Target, an AsnC/Lrp ligand binding domain from an Alphaproteobacteria transcription regulator: MICDYVALLDARAVDRRTTVFVEISLSGQADETLAAFEREVSRIPDVLECHLMAGTADYLLKVAAADTDDFARIHRKYLATLPGVAQLQSSFALRTVFKTTALPL

Starting design, an 88-residue minibinder: SLSGKSPEEAAREMIEEAERAGMDPGDVIYLYVRYNEEGYRIARALARIFREKVRQAKSPEEREKLEKALREARELAEIIRRRLEARQ

Folding the sequences together gives this model.
Amino acid sequence: MICDYVALLDARAVDRRTTVFVEISLSGQADETLAAFEREVSRIPDVLECHLMAGTADYLLKVAAADTDDFARIHRKYLATLPGVAQLQSSFALRTVFKTTALPL
Amino acid sequence: SLSGKSPEEAAREMIEEAERAGMDPGDVIYLYVRYNEEGYRIARALARIFREKVRQAKSPEEREKLEKALREARELAEIIRRRLEARQ
Repeated sequence: MICDYVALLDARAVDRRTTVFVEISLSGQADETLAAFEREVSRIPDVLECHLMAGTADYLLKVAAADTDDFARIHRKYLATLPGVAQLQSSFALRTVFKTTALPL
Repeated sequence: SLSGKSPEEAAREMIEEAERAGMDPGDVIYLYVRYNEEGYRIARALARIFREKVRQAKSPEEREKLEKALREARELAEIIRRRLEARQ
């Protein structure tokens, strides 16, 4: 039965996405500006994480993209329309060296 | 930093940075995006540089990647231009 073999598939084996980290700077820091941005970014299916940052960038996004074409689509459809964005800087993860769920104390 | 550089200089540095990292040409257009006049001019400069690189491409595969990068740089320039107009 094909259903039995599907249960054996490792989700990692079918995931070919590239991780792109996107630093966002907003044009203002008013609470309503932050709230509007956060509301809209939370609706983007390709954005896996969104962190409010202490530093020069206001937010750090973790974006899943299959390739450069897919990131161009994500940017055009979603990122470029986010309210309050003055600039963004993207860093493509070339290789994930390691990943863990343990939080350091 | 790209601050204080002409759009052409900034675009060339972005391309060099992407090449050092072994990235495809299209990735460079998303390294630094500003939704202002400077960002518009940088996106236009990237498009001009990619057009010249398409002319000089040495293989069909290289040409195809560069043509894609050219289209994306032009699209980015248009996105920024429309945001600038919406602010007026």

The site combined a helical face of the target (T68 to A80) with a neighboring strand (A86 to F92). The binder paired its backbone with that strand and laid its second and fourth helices against the helical face. Nothing was measured in a lab: every structure and every effect came from a prediction model.

The first candidate was Y30K, in the binder's second helix. Y30 lay against the target's F71, A72 and H75 and hydrogen-bonded to its S90. Predicted affinity was far lower. The model could no longer place the binder reliably, probably because a flexible, charged lysine was a poor substitute for a ring on this largely nonpolar patch.

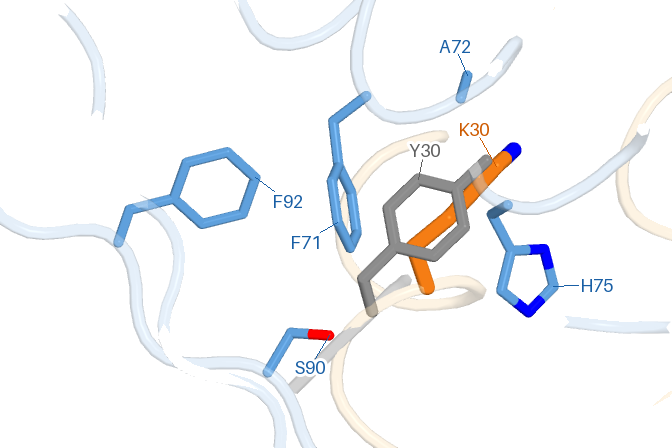
Y30K, with the old side chain in gray, the new one in orange and the target's F71, A72, H75, S90 and F92 in blue. The close-ups each come from a single predicted structure, whose polar contacts are dashed; the text counts only contacts that most of the models share.

L31P/V33I changed the end of that helix and the strand after it. The binder's L31 and V33 made backbone hydrogen bonds with the target's S90 and L88, respectively, and V33 also rested against L88. The candidate ranked worse. Both bonds survived, but I33 leaned on the target's H75 instead, while the binder's Y30 lost its backbone pairing with S90 and M23 left the target's F92. Proline's rigidity or isoleucine's bulk may have shifted the pairing.

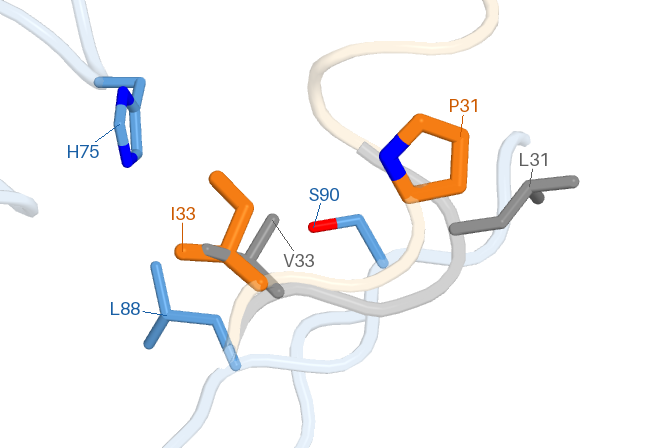
L31P/V33I beside the target's H75, L88 and S90.

I79A shortened a side chain in the binder's fourth helix that touched the target's R76 and A80. It came out behind in the prediction. A79 made no lasting contact, and the hydrogen bond from the binder's Y35 to the target's H75 disappeared, as did packing by the binder's V33 and K68. A new salt bridge from the binder's E72 to the target's R76 did not compensate. Isoleucine's bulk probably helped seat this helix.

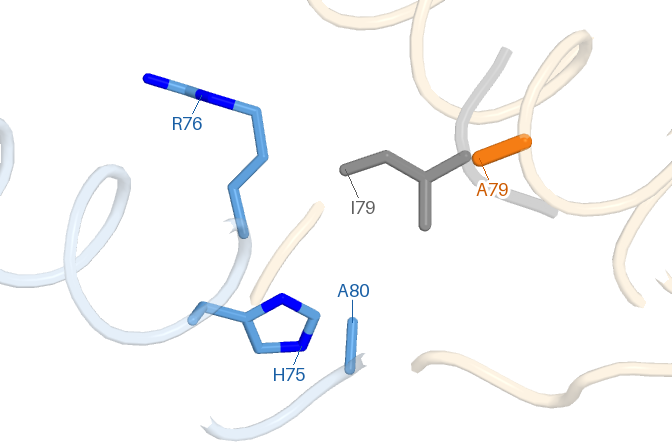
I79A with the target's H75, R76 and A80.

R34N replaced an arginine in the binder's strand that lay along the target's Q87 and hydrogen-bonded to it. Predicted affinity was about the same. N34 only grazed the target's A86 and Q87, suggesting that the arginine's contact had contributed little.

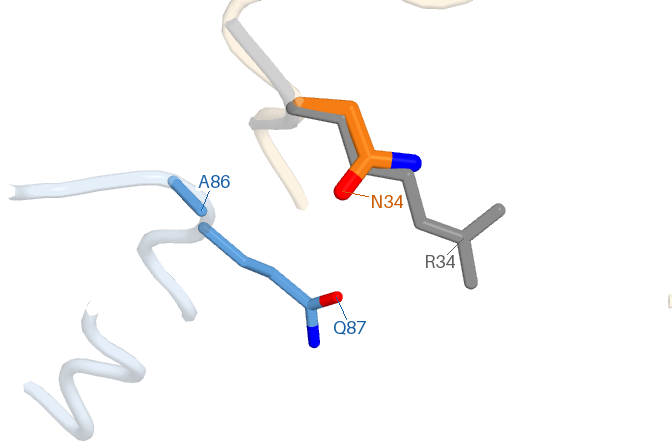
R34N next to the target's A86 and Q87.

R87P altered the binder's penultimate residue, which had no regular contact with the target. The ranking hardly moved. P87 also stayed clear, and a proline so near the chain's end presumably had little helix to disrupt.

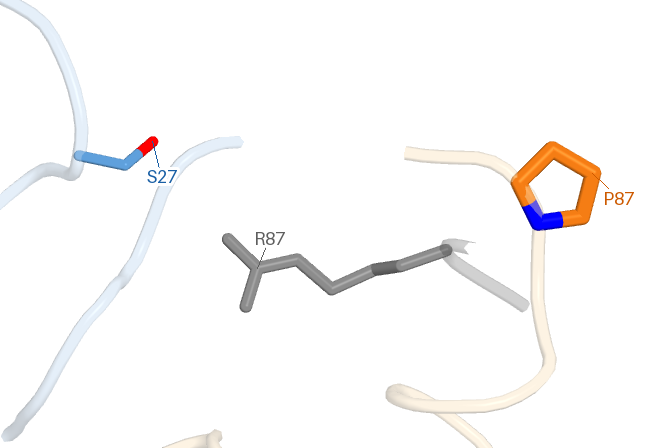
The binder's R87P, with the target's S27.

G26M/L31P placed two replacements in the binder's second helix, where G26 made no consistent contact and L31 paired with the target's S90. By the model, this candidate was far less likely to bind. No reliable binding arrangement emerged. Methionine may have crowded a spot suited to glycine, or proline may have strained the backbone, but the effects could not be separated.

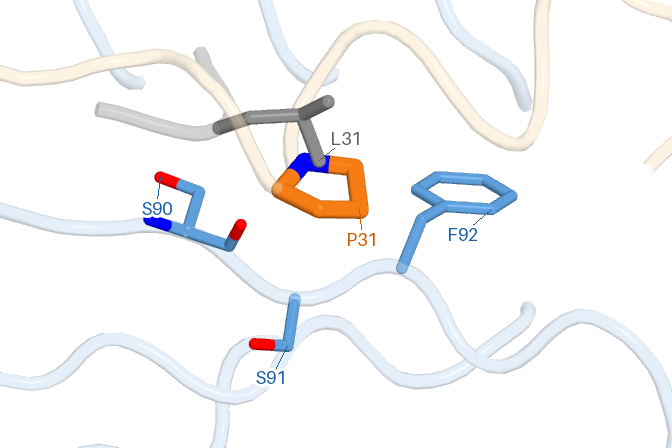
The L31P replacement of this pair, near the target's S90, S91 and F92.

A21E/L76F changed the binder's first and fourth helices. A21 was not in steady contact with the target, and L76 just brushed the target's H75. The pair ranked far worse, and the model was unsure where the binder sat. The original contacts did not explain this, though the added charge or bulk could have upset the binder's own packing.

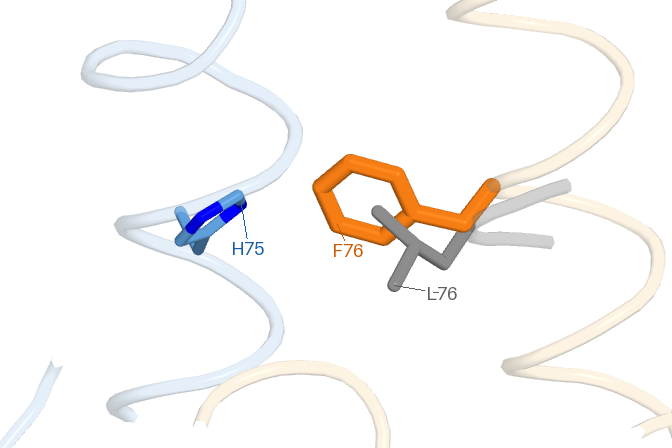
The binder's L76F beside the target's H75.

D27A removed a charge from the binder's second helix, where the aspartate touched the target's T68 and F92. Predicted affinity was higher, and this became the best design so far. A27 kept the F92 contact, and the binder's D24 gained a hydrogen bond to T68. Alanine favors helices and may have sat more easily beside the aromatic ring in this design.

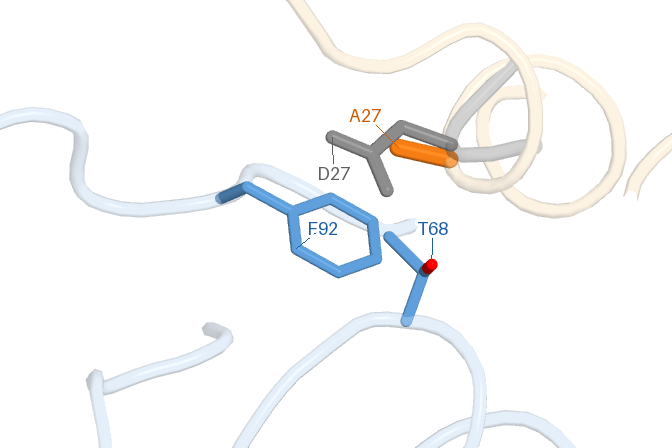
D27A with the target's T68 and F92.

Y30F/R34A came next. The binder's Y30 now touched the target's F92 as well as F71, A72 and H75, and R34 still hydrogen-bonded to the target's Q87. The candidate came out ahead in the prediction, and both replacements were carried forward with D27A. F30 kept all of the tyrosine's contacts, whereas A34 scarcely reached the target's A86 and Q87. The binder's L31 lost its bond to the target's S90, and Y35 lost its contact with Q87. A less polar ring may have suited the patch, but neither replacement was tested alone.

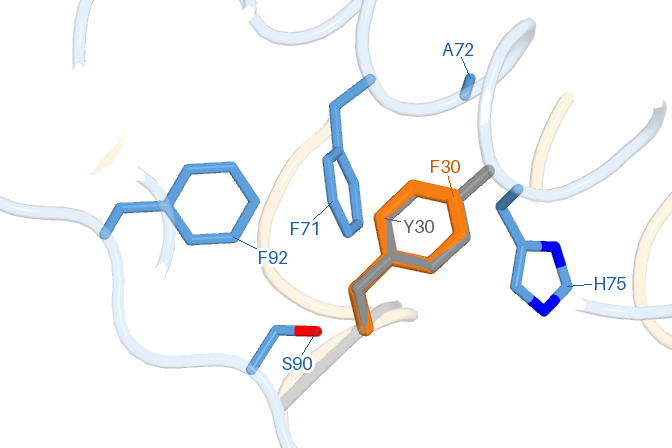
The Y30F replacement of this pair among the target's F71, A72, H75, S90 and F92.

D24H changed a binder loop residue that touched and hydrogen-bonded to the target's T68. It came out level with the best design so far. H24 stayed against T68 without the bond, and the binder's K68 left the target's D69. Neither lost interaction appeared essential.

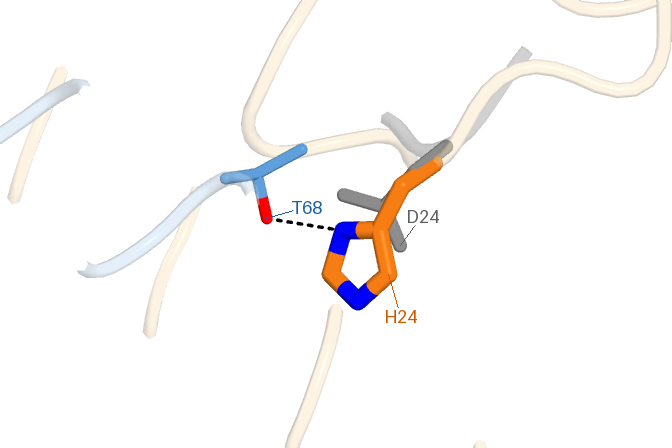
D24H beside the target's T68.

A27Y/Y35L altered both ends of the binder's strand-facing segment. A27 touched the target's F92, while Y35, in the loop after the binder's strand, touched the target's A80, V85 and L88, hydrogen-bonded to H75 and paired with the A86 backbone. Predicted affinity was essentially unchanged. Y27 spread over the target's D67, T68, F71 and F92 and bonded to the T68 backbone. L35 kept the A86 pairing and the V85 contact but lost H75, A80 and L88. A gain at one position may have offset a loss at the other.

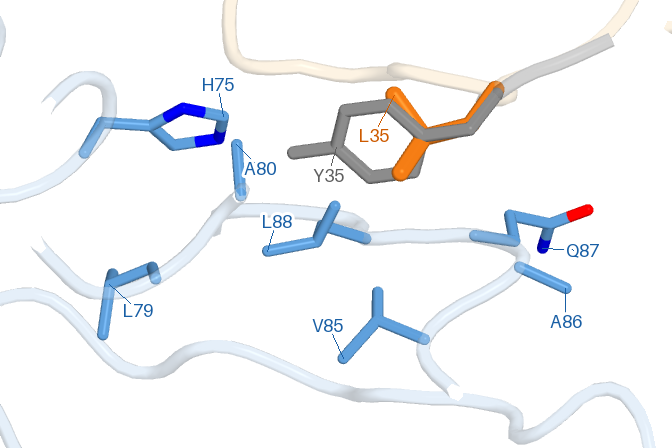
The Y35L replacement of this pair, with the target's H75, L79, A80 and V85 through L88.

Y35F removed only the hydroxyl through which that binder tyrosine could bond to the target's H75. The model rated it less likely to bind. F35 still lay against the target's A80, V85 and L88 and paired with A86, but the H75 bond was gone, as were the binder's D24 bond to the target's T68 and K68 contact with its D69. The hydroxyl probably mattered, and Y27 may have masked its absence in the previous candidate.

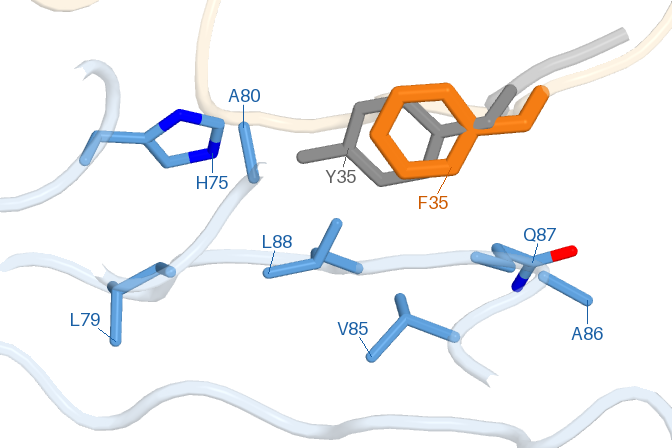
Y35F among the target's H75, L79, A80 and V85 through L88.

E72L replaced a glutamate in the binder's fourth helix that sat close to the target's D69, another negative charge. It ranked better and joined the best design so far. L72 settled against the target's A72, although the binder's M23 left the target's F92 and D24 lay less closely against its T68. The likely benefit was the exchange of charge repulsion for a nonpolar contact.

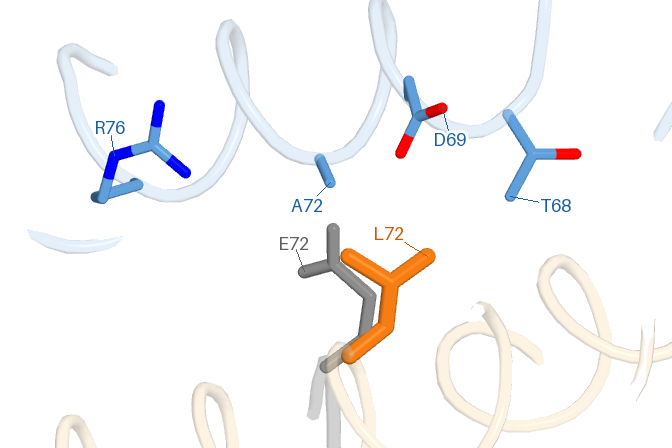
The binder's E72L, with the target's T68, D69, A72 and R76.

L31P/K68R followed. The binder's L31 by now only skimmed the target's L88, Q89 and S90, and its K68 touched the target's D69. Predicted affinity was lower. P31 made the same faint contacts, and R68 added a salt bridge to D69, so the contacts did not account for the drop. Backbone strain from proline, common to three candidates that fell behind, was a plausible cause.

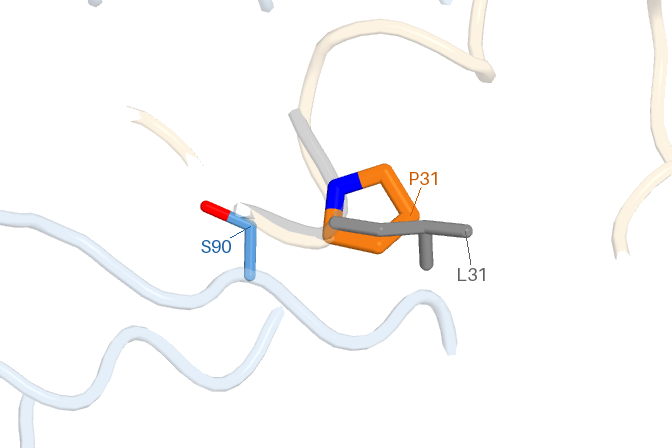
The L31P replacement of this pair beside the target's S90.

E13A changed a residue in the binder's first helix, away from the target. The ranking held steady. A13 made no contact either, consistent with a position that had little role in the interface.

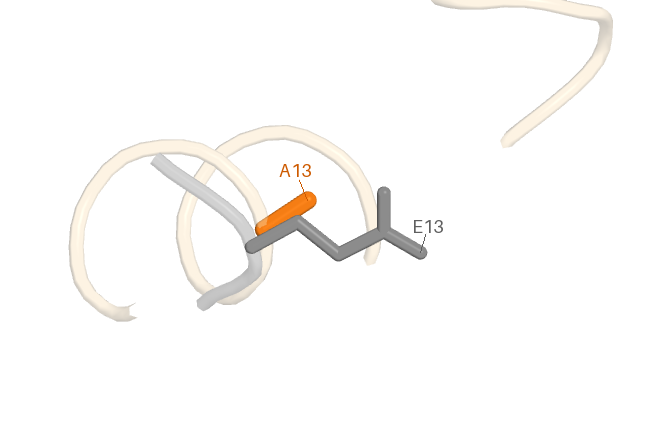
E13A, with no target residue near enough to be drawn.

Y32R replaced a tyrosine in the binder's strand that hydrogen-bonded to the target's Q87 and lay against Q89. By the model, it was about as likely to bind. R32 kept the Q89 contact without the Q87 bond, while the binder's M23 and L31 regained their links to the target's F92 and S90. These polar glutamines seemed to accept either long side chain.

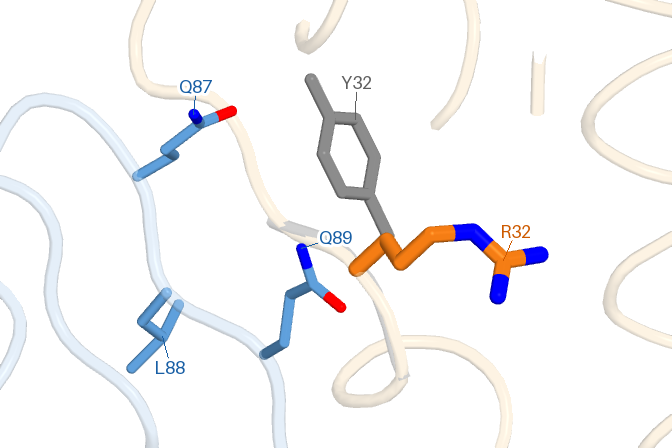
Y32R alongside the target's Q87, L88 and Q89.

L31I exchanged the binder leucine that skimmed the target's L88, Q89 and S90 for its isomer. Predicted affinity stayed much the same. I31 restored the backbone bond to S90, suggesting that this bond added little and that either aliphatic side chain would serve.

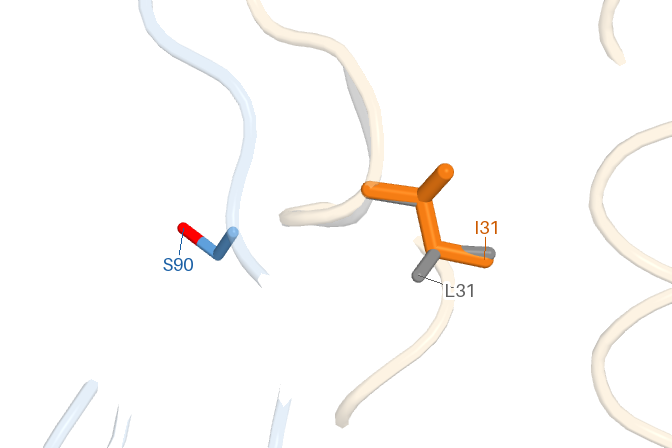
L31I next to the target's S90.

K68R, this time alone, changed the binder lysine touching the target's D69. It ranked about level. R68 touched D69 too, without a salt bridge. Because arginine was tolerated in the same background, the earlier drop with L31P/K68R pointed to the proline.

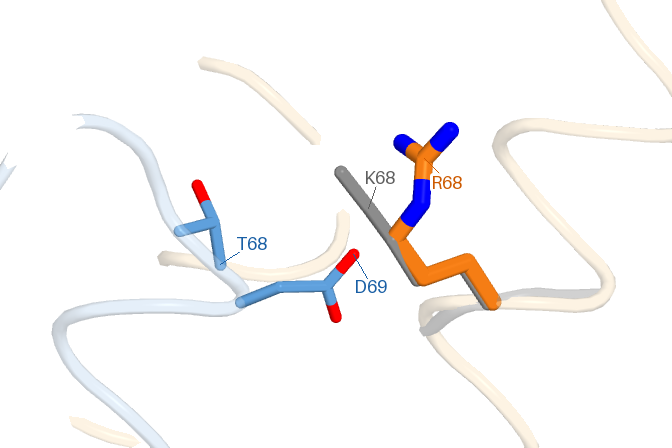
The binder's K68R, with the target's T68 and D69.

A27D restored the original aspartate where the binder's alanine touched the target's F92. The prediction showed no clear difference. D27 touched the target's F92 and T68 and took over the T68 hydrogen bond from the binder's D24, while M23 returned to F92. Alanine's earlier advantage apparently depended on the rest of the design.

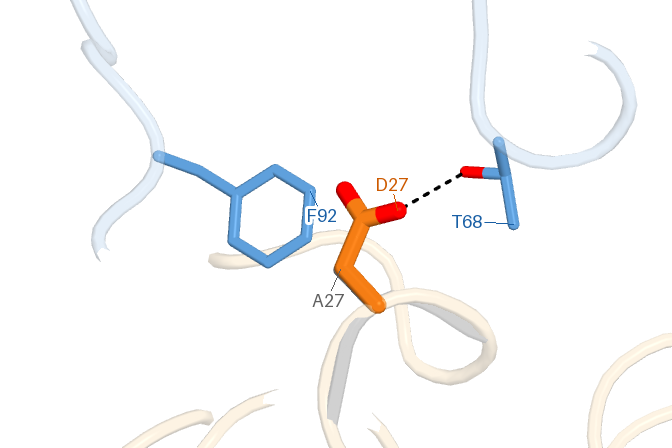
A27D with the target's T68 and F92.

The best design overall carried D27A/Y30F/R34A/E72L. It ranked far better than the starting design, and its interface was predicted with confidence.

Final design: SLSGKSPEEAAREMIEEAERAGMDPGAVIFLYVAYNEEGYRIARALARIFREKVRQAKSPEEREKLEKALRLARELAEIIRRRLEARQ

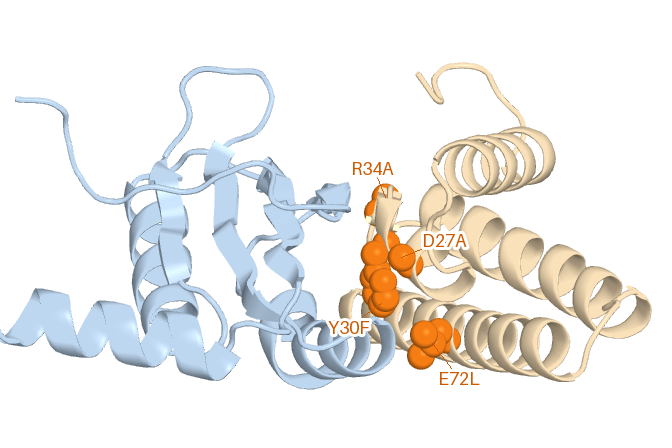
The whole final complex, with the target in pale blue, the binder in pale orange and side chains that differ from the start as orange spheres.

Against this target, the predictions favored a binder that paired its backbone with the target's S90, L88 and A86 through positions 30, 33 and 35. Binder position 30 suited an aromatic ring over the target's F71, A72, H75 and F92, and position 35 did best with a tyrosine able to bond to the target's H75. In the binder's fourth helix, the model preferred leucine at 72, against the target's A72, and the bulk of isoleucine at 79, near the target's R76. Around these, the binder's R71 and E75 formed salt bridges with the target's D69 and R76, and R83 bonded to the backbone of the target's A80 and V85, though none of the three was varied.

Binder positions 13, 24, 32, 34, 68 and 87 tolerated the replacements tried, and alanine at 27 helped in only one background. The predictions argued against lysine at binder position 30, alanine at 79, phenylalanine at 35, an acid at 72 facing the target's D69 and, most likely, proline at 31. G26M and A21E/L76F also warranted caution, although none of these replacements was tested singly.